Scientist: The target is a BadM/Rrf2 family transcriptional regulator from Proteinivoraceae.

Target sequence: MKISAKGDYACKAVLELAINYHEGKPVQISDIAERQNIPIKFLEQILIILKQGGVTKSKRGAEGGYYLAKPPEEITVADIILLTEGAFVHAPCIPQEDNCKNSVDCVFRPIWQEVEDSIYHILQKTNFKILSEKVMNKEQLMYYI

Starting binder: PPPTASEVYRMIRANYREYHNYLQANPAGLADGDDDDDGDNDPVARQYRERMAMLKEQLRRAQ

Predicted starting complex, target first:
Amino acid sequence: MKISAKGDYACKAVLELAINYHEGKPVQISDIAERQNIPIKFLEQILIILKQGGVTKSKRGAEGGYYLAKPPEEITVADIILLTEGAFVHAPCIPQEDNCKNSVDCVFRPIWQEVEDSIYHILQKTNFKILSEKVMNKEQLMYYI
Amino acid sequence: PPPTASEVYRMIRANYREYHNYLQANPAGLADGDDDDDGDNDPVARQYRERMAMLKEQLRRAQ
């Protein structure tokens, strides 16, 4: 499995929006890019994918920007990686029909599916409320040290 | 019989894969739409979101 720059930056963008979720106003794309060190043109593409996937919404105008379309506890790392990458394992045999036409692919397909199931199980346990709270707690500890 | 949690997980991943393939084949569909709209103008995006919502509810019941 590999997580592309797109998948990594998408998680960071969603994390930034989750940190700001309760402030009640959108976050501008320039603030997301600066705070998370994401190239702005890459972030533009990512935010379109996230918006079409139902993760983010946008608002036009001087007080505009991006915000989460649903609470951060409803958004998992698995959701973001699958939305941006399509799959965890890019083996040719995983999207195959139930009746395999290649006996070698039929032997390997259950193995790759088990890997996919295991990765999904791990990543779906972590939502962006948990991650945002970890970041906020870490920042508070730094202030008091 | 109702699907197992493992079967629902695989349906969820298949839904993500199908939508990702659609977006790669249809890059014009990534054009920025109405900023105040949740993407209802793309029926493929809406079908994807509706199916995902149904599958996640099925997963919740199977767990």

None of these binders has been made or assayed, so all structures and outcomes are predictions.

Binder residue S6, in helix 1, only grazes target D117. What does S6M do?

Colleague: It ranks about the same. Methionine rests against D117, apparently to little effect, so the starting design remains the running best.

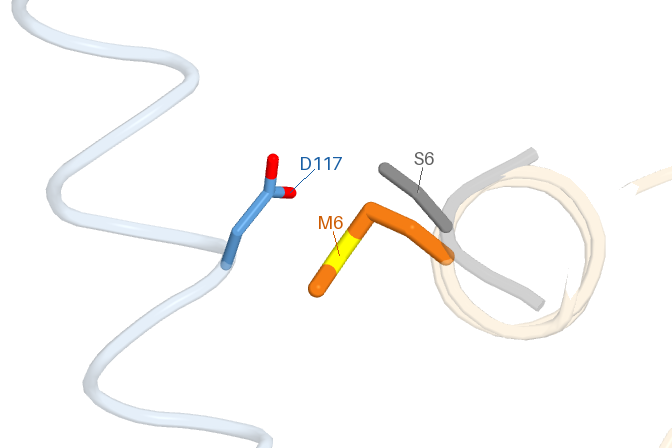
S6M beside target D117, with the old side chain gray, the new one orange and target residues blue. Here and below, any dashes link polar atoms that lie close in one sampled model; the description keeps to bonds found in a majority of the models.

Scientist: In binder helix 2, L30 sits against target I48. How does L30M fare?

Colleague: The ranking hardly moves, and leucine stays. Methionine trades the I48 contact for a light touch on target Q52, suggesting that this contact is dispensable here.

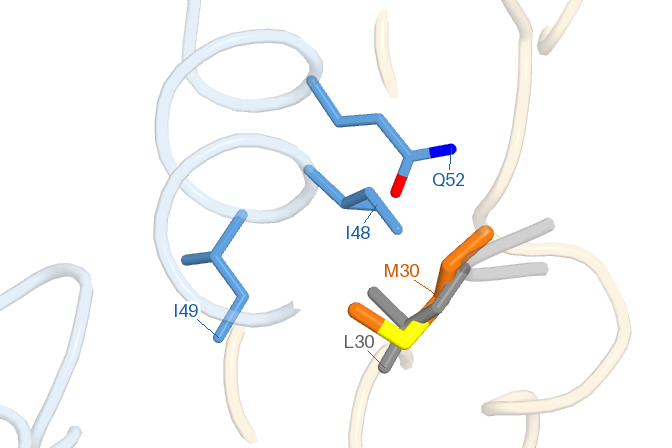
L30M with target I48, I49 and Q52.

Scientist: Y9, in binder helix 1, lies against target Y120 and hydrogen-bonds to target Q124. What about Y9E?

Colleague: It ranks far higher and becomes the running best. Glutamate keeps the Y120 contact and hydrogen-bonds to target H121 instead, while binder Y19 gains a hydrogen bond to target Q52. A flexible polar chain may fit beside Y120 more easily than a bulky ring.

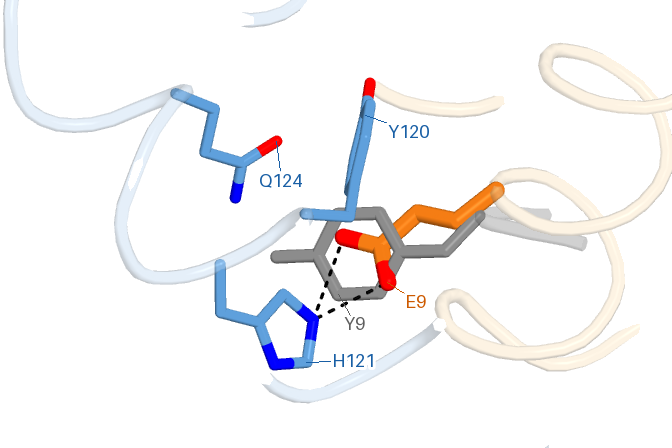
Y9E with target Y120, H121 and Q124.

Scientist: The binder's loop residue D40 brushes target Q52. Does D40G matter?

Colleague: It ranks level with the running best and is not kept. Glycine has no lasting target contact, but there is little to lose.

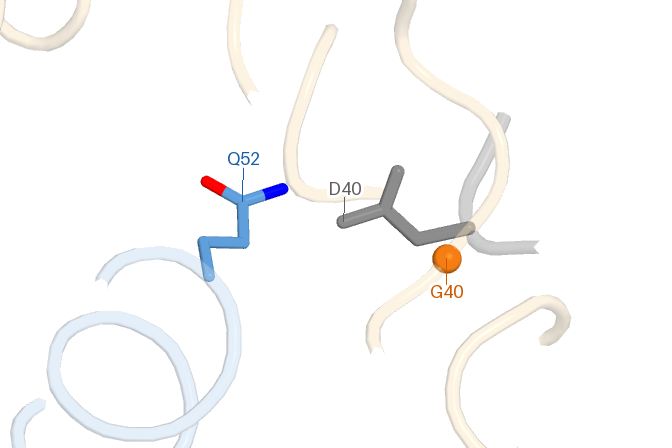
D40G beside target Q52.

Scientist: In the same loop, D38 has no stable contact with the target. And D38E?

Colleague: The rank is essentially unchanged, so aspartate stays. Glutamate extends the same charge by one carbon and still finds no steady partner.

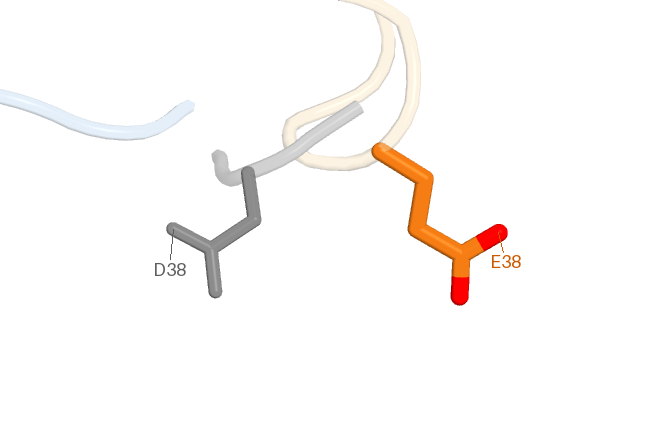
D38E, with the old binder overlaid on the new pose and no target residue near enough to draw.

Scientist: D34N removes a charge from the binder loop where it skims target K51. What happens?

Colleague: It ranks about the same and is set aside. Asparagine makes no persistent contact, so the glancing approach to lysine probably contributes little.

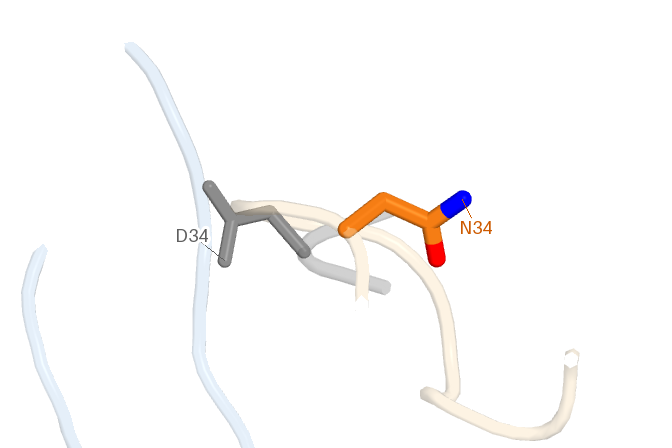
D34N, with the old binder overlaid on the new pose and no target residue near enough to draw.

Scientist: Y19, in binder helix 1, hydrogen-bonds to target Q52 and leans on target L83. How does Y19L compare?

Colleague: The mutation is computed to be favorable and joins Y9E in the running best. Leucine only grazes target Q52, G53 and L83, but other contacts shift. Binder H20 hydrogen-bonds to the L83 backbone, binder L23 meets Q52, and binder D35 meets target R60. Binder R17 loses its backbone hydrogen bond with target G86, and binder Y48 leaves target G53. The smaller side chain may let the helix settle differently.

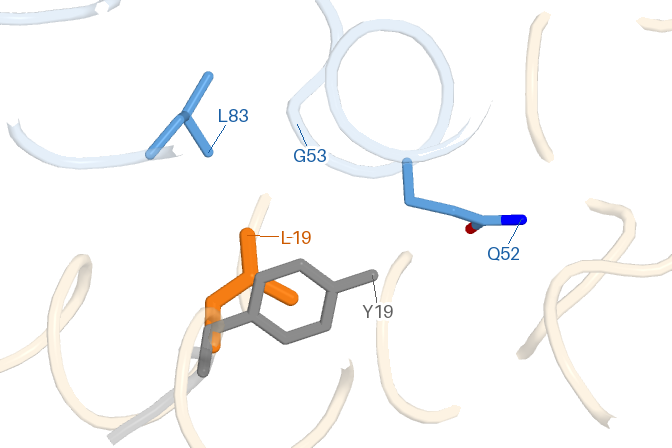
Y19L with target Q52, G53 and L83.

Scientist: R13, in binder helix 1, contacts the target's L82, F88 and Y120 and forms salt bridges with its E116 and D117. What does R13M do?

Colleague: The ranking holds steady, so arginine remains. Methionine still contacts L82, F88, E116 and Y120, without salt bridges. Binder E9 and L30 gain packing against target H121 and Q52, respectively, while binder D35 leaves target R60 and binder R49 loses a hydrogen bond to Q52. Arginine's long carbon chain may matter more here than its charge.

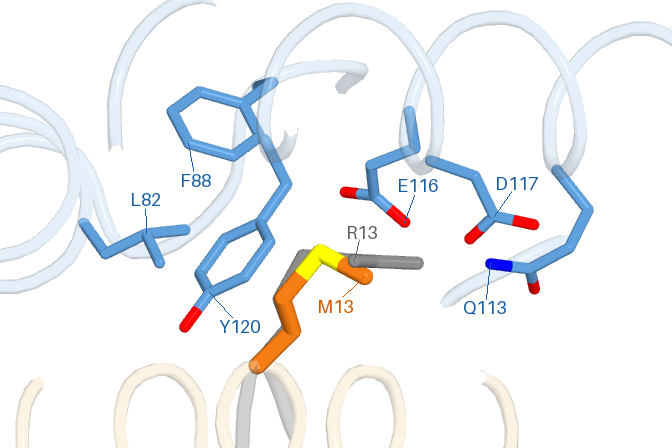
R13M among target L82, F88, Q113, E116, D117 and Y120.

Scientist: Binder D40 now has no steady target contact. What does D40G do on this background?

Colleague: It is computed to be roughly neutral and is not adopted. Glycine brushes target K51 and Q52. Binder D34 gains a salt bridge with target R60 while binder R49 loses a hydrogen bond to Q52, changes that may cancel.

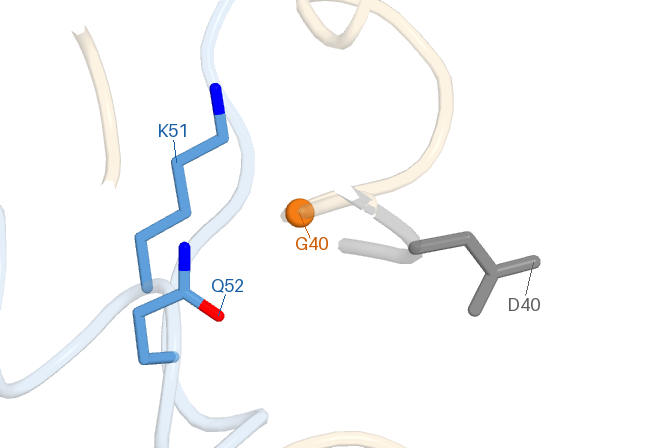
D40G with target K51 and Q52.

Scientist: H20, in binder helix 1, hydrogen-bonds to the target's L83 backbone and lies against its E85 and G86. How about H20Y?

Colleague: The two rank alike, and histidine stays. Tyrosine covers target T84, E85 and G86, so packing may make up for the lost hydrogen bond.

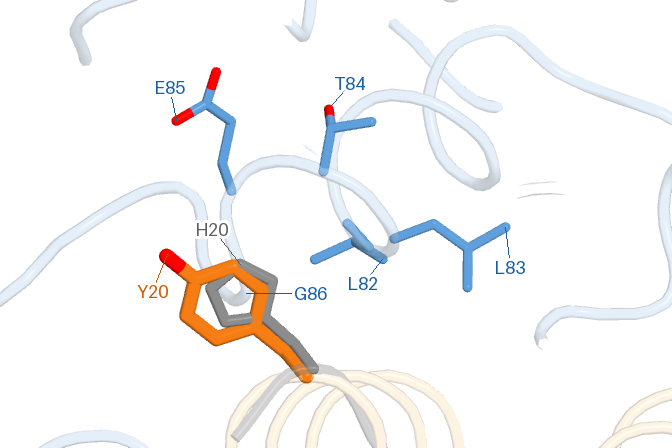
H20Y with target L82, L83, T84, E85 and G86.

Scientist: Binder D38 still lacks a stable partner. How does D38E rank against the present running best?

Colleague: About equally, so it is left out. The longer side chain again makes no lasting contact with the target.

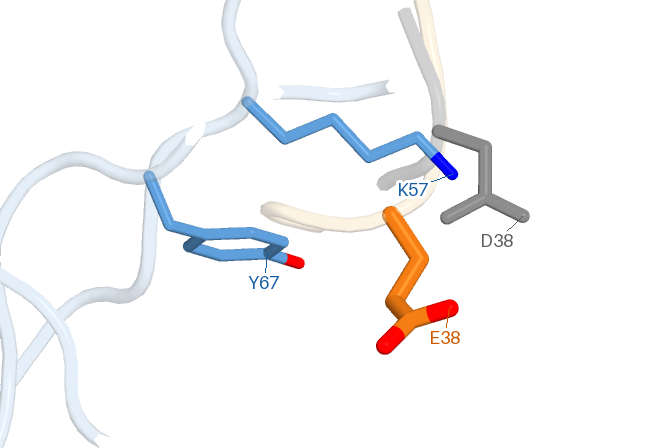
D38E with target K57 and Y67.

Scientist: R17, in binder helix 1, hydrogen-bonds to the backbone of target V89 and rests on target P95. What about R17F?

Colleague: There is no clear change in rank, and arginine is retained. Phenylalanine loses the hydrogen bond but lies against target G86 and P95, a surface that plausibly accepts a flat ring too.

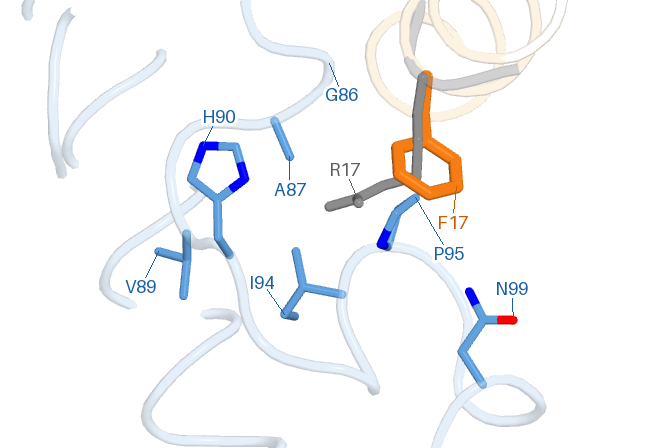
R17F with nearby target residues, including G86, V89 and P95.

Scientist: Binder E9 touches target Y120 and hydrogen-bonds to target H121. What does E9W do?

Colleague: It ranks lower, so glutamate stays. Tryptophan keeps the Y120 contact without the hydrogen bond, and binder R13 loses its packing against target D117. As with tyrosine, a bulky aromatic seems to fit poorly.

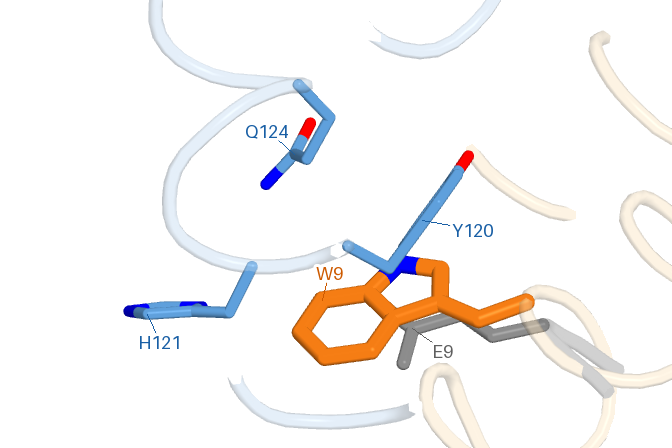
E9W with target Y120, H121 and Q124.

Scientist: And E9K, reversing the charge of that glutamate beside target Y120 and H121?

Colleague: Lysine ranks about as well, leaving the running best unchanged. It contacts Y120 without bonding to H121, and binder R10 loses its packing against target Q113. Neither the negative charge nor that hydrogen bond appears essential, which points to a preference for a flexible polar chain over a ring.

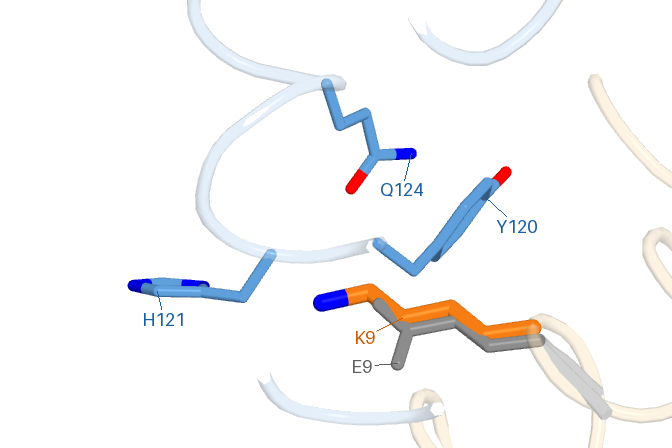
E9K with target Y120, H121 and Q124.

Scientist: In binder helix 1, R10 contacts target Q113 and forms a salt bridge with target D117. Binder Y16 lies against target D79, L82 and L83, hydrogen-bonding to D79. How does R10V+Y16N fare?

Colleague: This trial ranks far worse, and both mutations are dropped. Valine has no steady contact, and asparagine retains only L82. Binder H20 gains contact with target T84, but binder R13 loses its packing with target L82 and F88 and its salt bridge to target E116. The shorter side chains probably leave this patch poorly filled, though their separate effects are unknown.

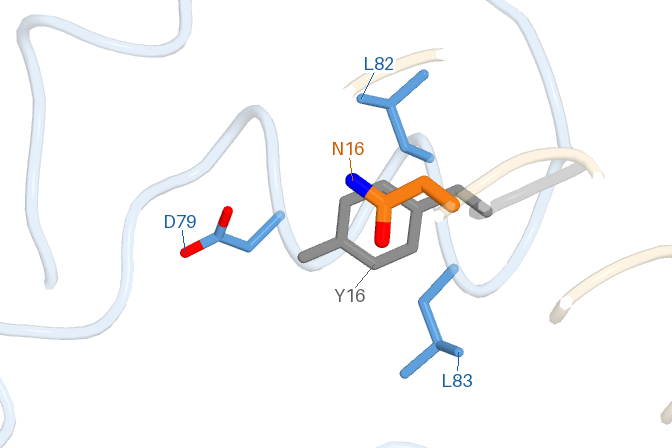
Y16N with target D79, L82 and L83.

Scientist: I12, in binder helix 1, makes only glancing contact with target Y120. What about I12P?

Colleague: It is computed to be strongly unfavorable, so isoleucine stays. The variant cannot be placed reliably on the target, leaving no contacts to interpret. Proline lacks the backbone hydrogen a helix needs and likely disrupts this one.

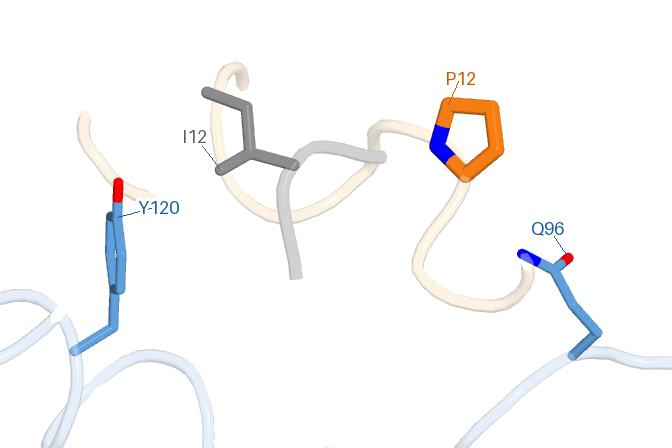
I12P overlaid on the earlier design's pose, with target Q96 and Y120.

Scientist: G29, in binder helix 2, skims target Q52, while binder D40 has no stable contact. What does G29A+D40G do?

Colleague: The pair ranks higher and enters the running best. The backbone of binder A29 hydrogen-bonds to Q52, and binder G40 grazes target K51 and Q52. Binder L30 gains contact with target I49, and binder D38 settles against target S58 with a hydrogen bond between their backbones, although binder D35 leaves target R60. D40G alone is neutral on this background, so G29A appears necessary, whether alone or in concert with it. Alanine may steady helix 2 while glycine lets the loop adjust.

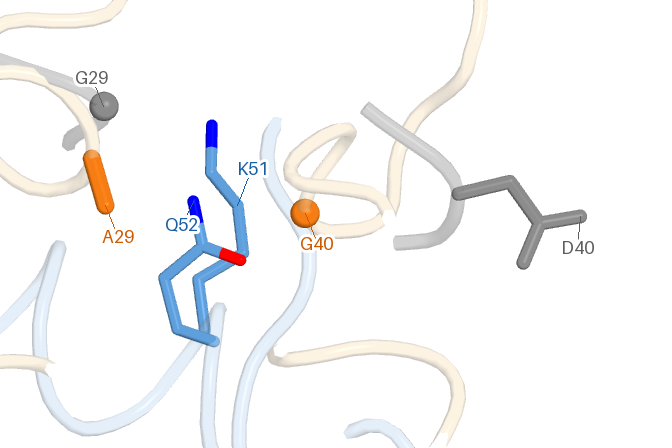
G29A+D40G with target K51 and Q52.

Scientist: Which design is best overall?

Colleague: The one carrying Y9E+Y19L+G29A+D40G. It ranks far higher than the start, and its interface is predicted with confidence.

Final binder: PPPTASEVERMIRANYRELHNYLQANPAALADGDDDDDGGNDPVARQYRERMAMLKEQLRRAQ

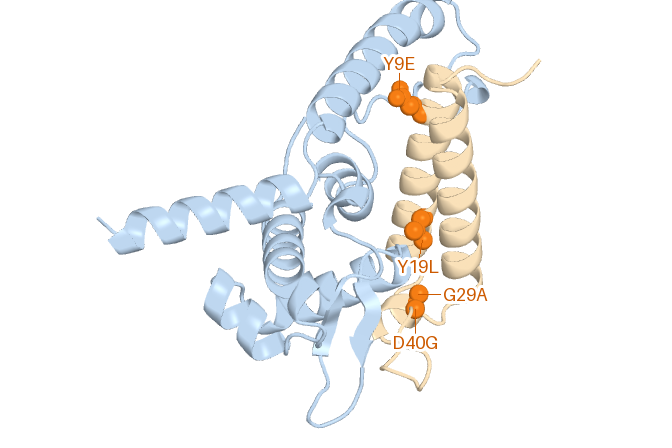
The final complex, with the target pale blue, the binder pale orange and side chains that differ from the start as orange spheres.

Scientist: So what does this target want from a binder?

Colleague: The predictions favor an intact helix 1 carrying much of the interface. Binder position 9 suits a flexible polar chain, glutamate or lysine, against target Y120. Position 13 takes a long chain, arginine or methionine, reaching target L82 and F88. Binder R10 and Y16 are best kept together, the arginine pairing with target D117 and the tyrosine covering target L82 and L83 while hydrogen-bonding to target D79. Binder position 17 accepts arginine or phenylalanine, position 20 accepts histidine or tyrosine, and position 19 favors leucine over tyrosine.

A second modelled patch centers on target Q52, met by binder L23, A29, A45 and R49, with the hydrophobic binder L30 against target I48 and I49. Alanine at binder position 29 is favored in combination with glycine at 40, and binder D38 then lies along the target strand at S58. The predictions argue against a bulky aromatic at binder position 9, proline at 12, and shortening 10 and 16 together.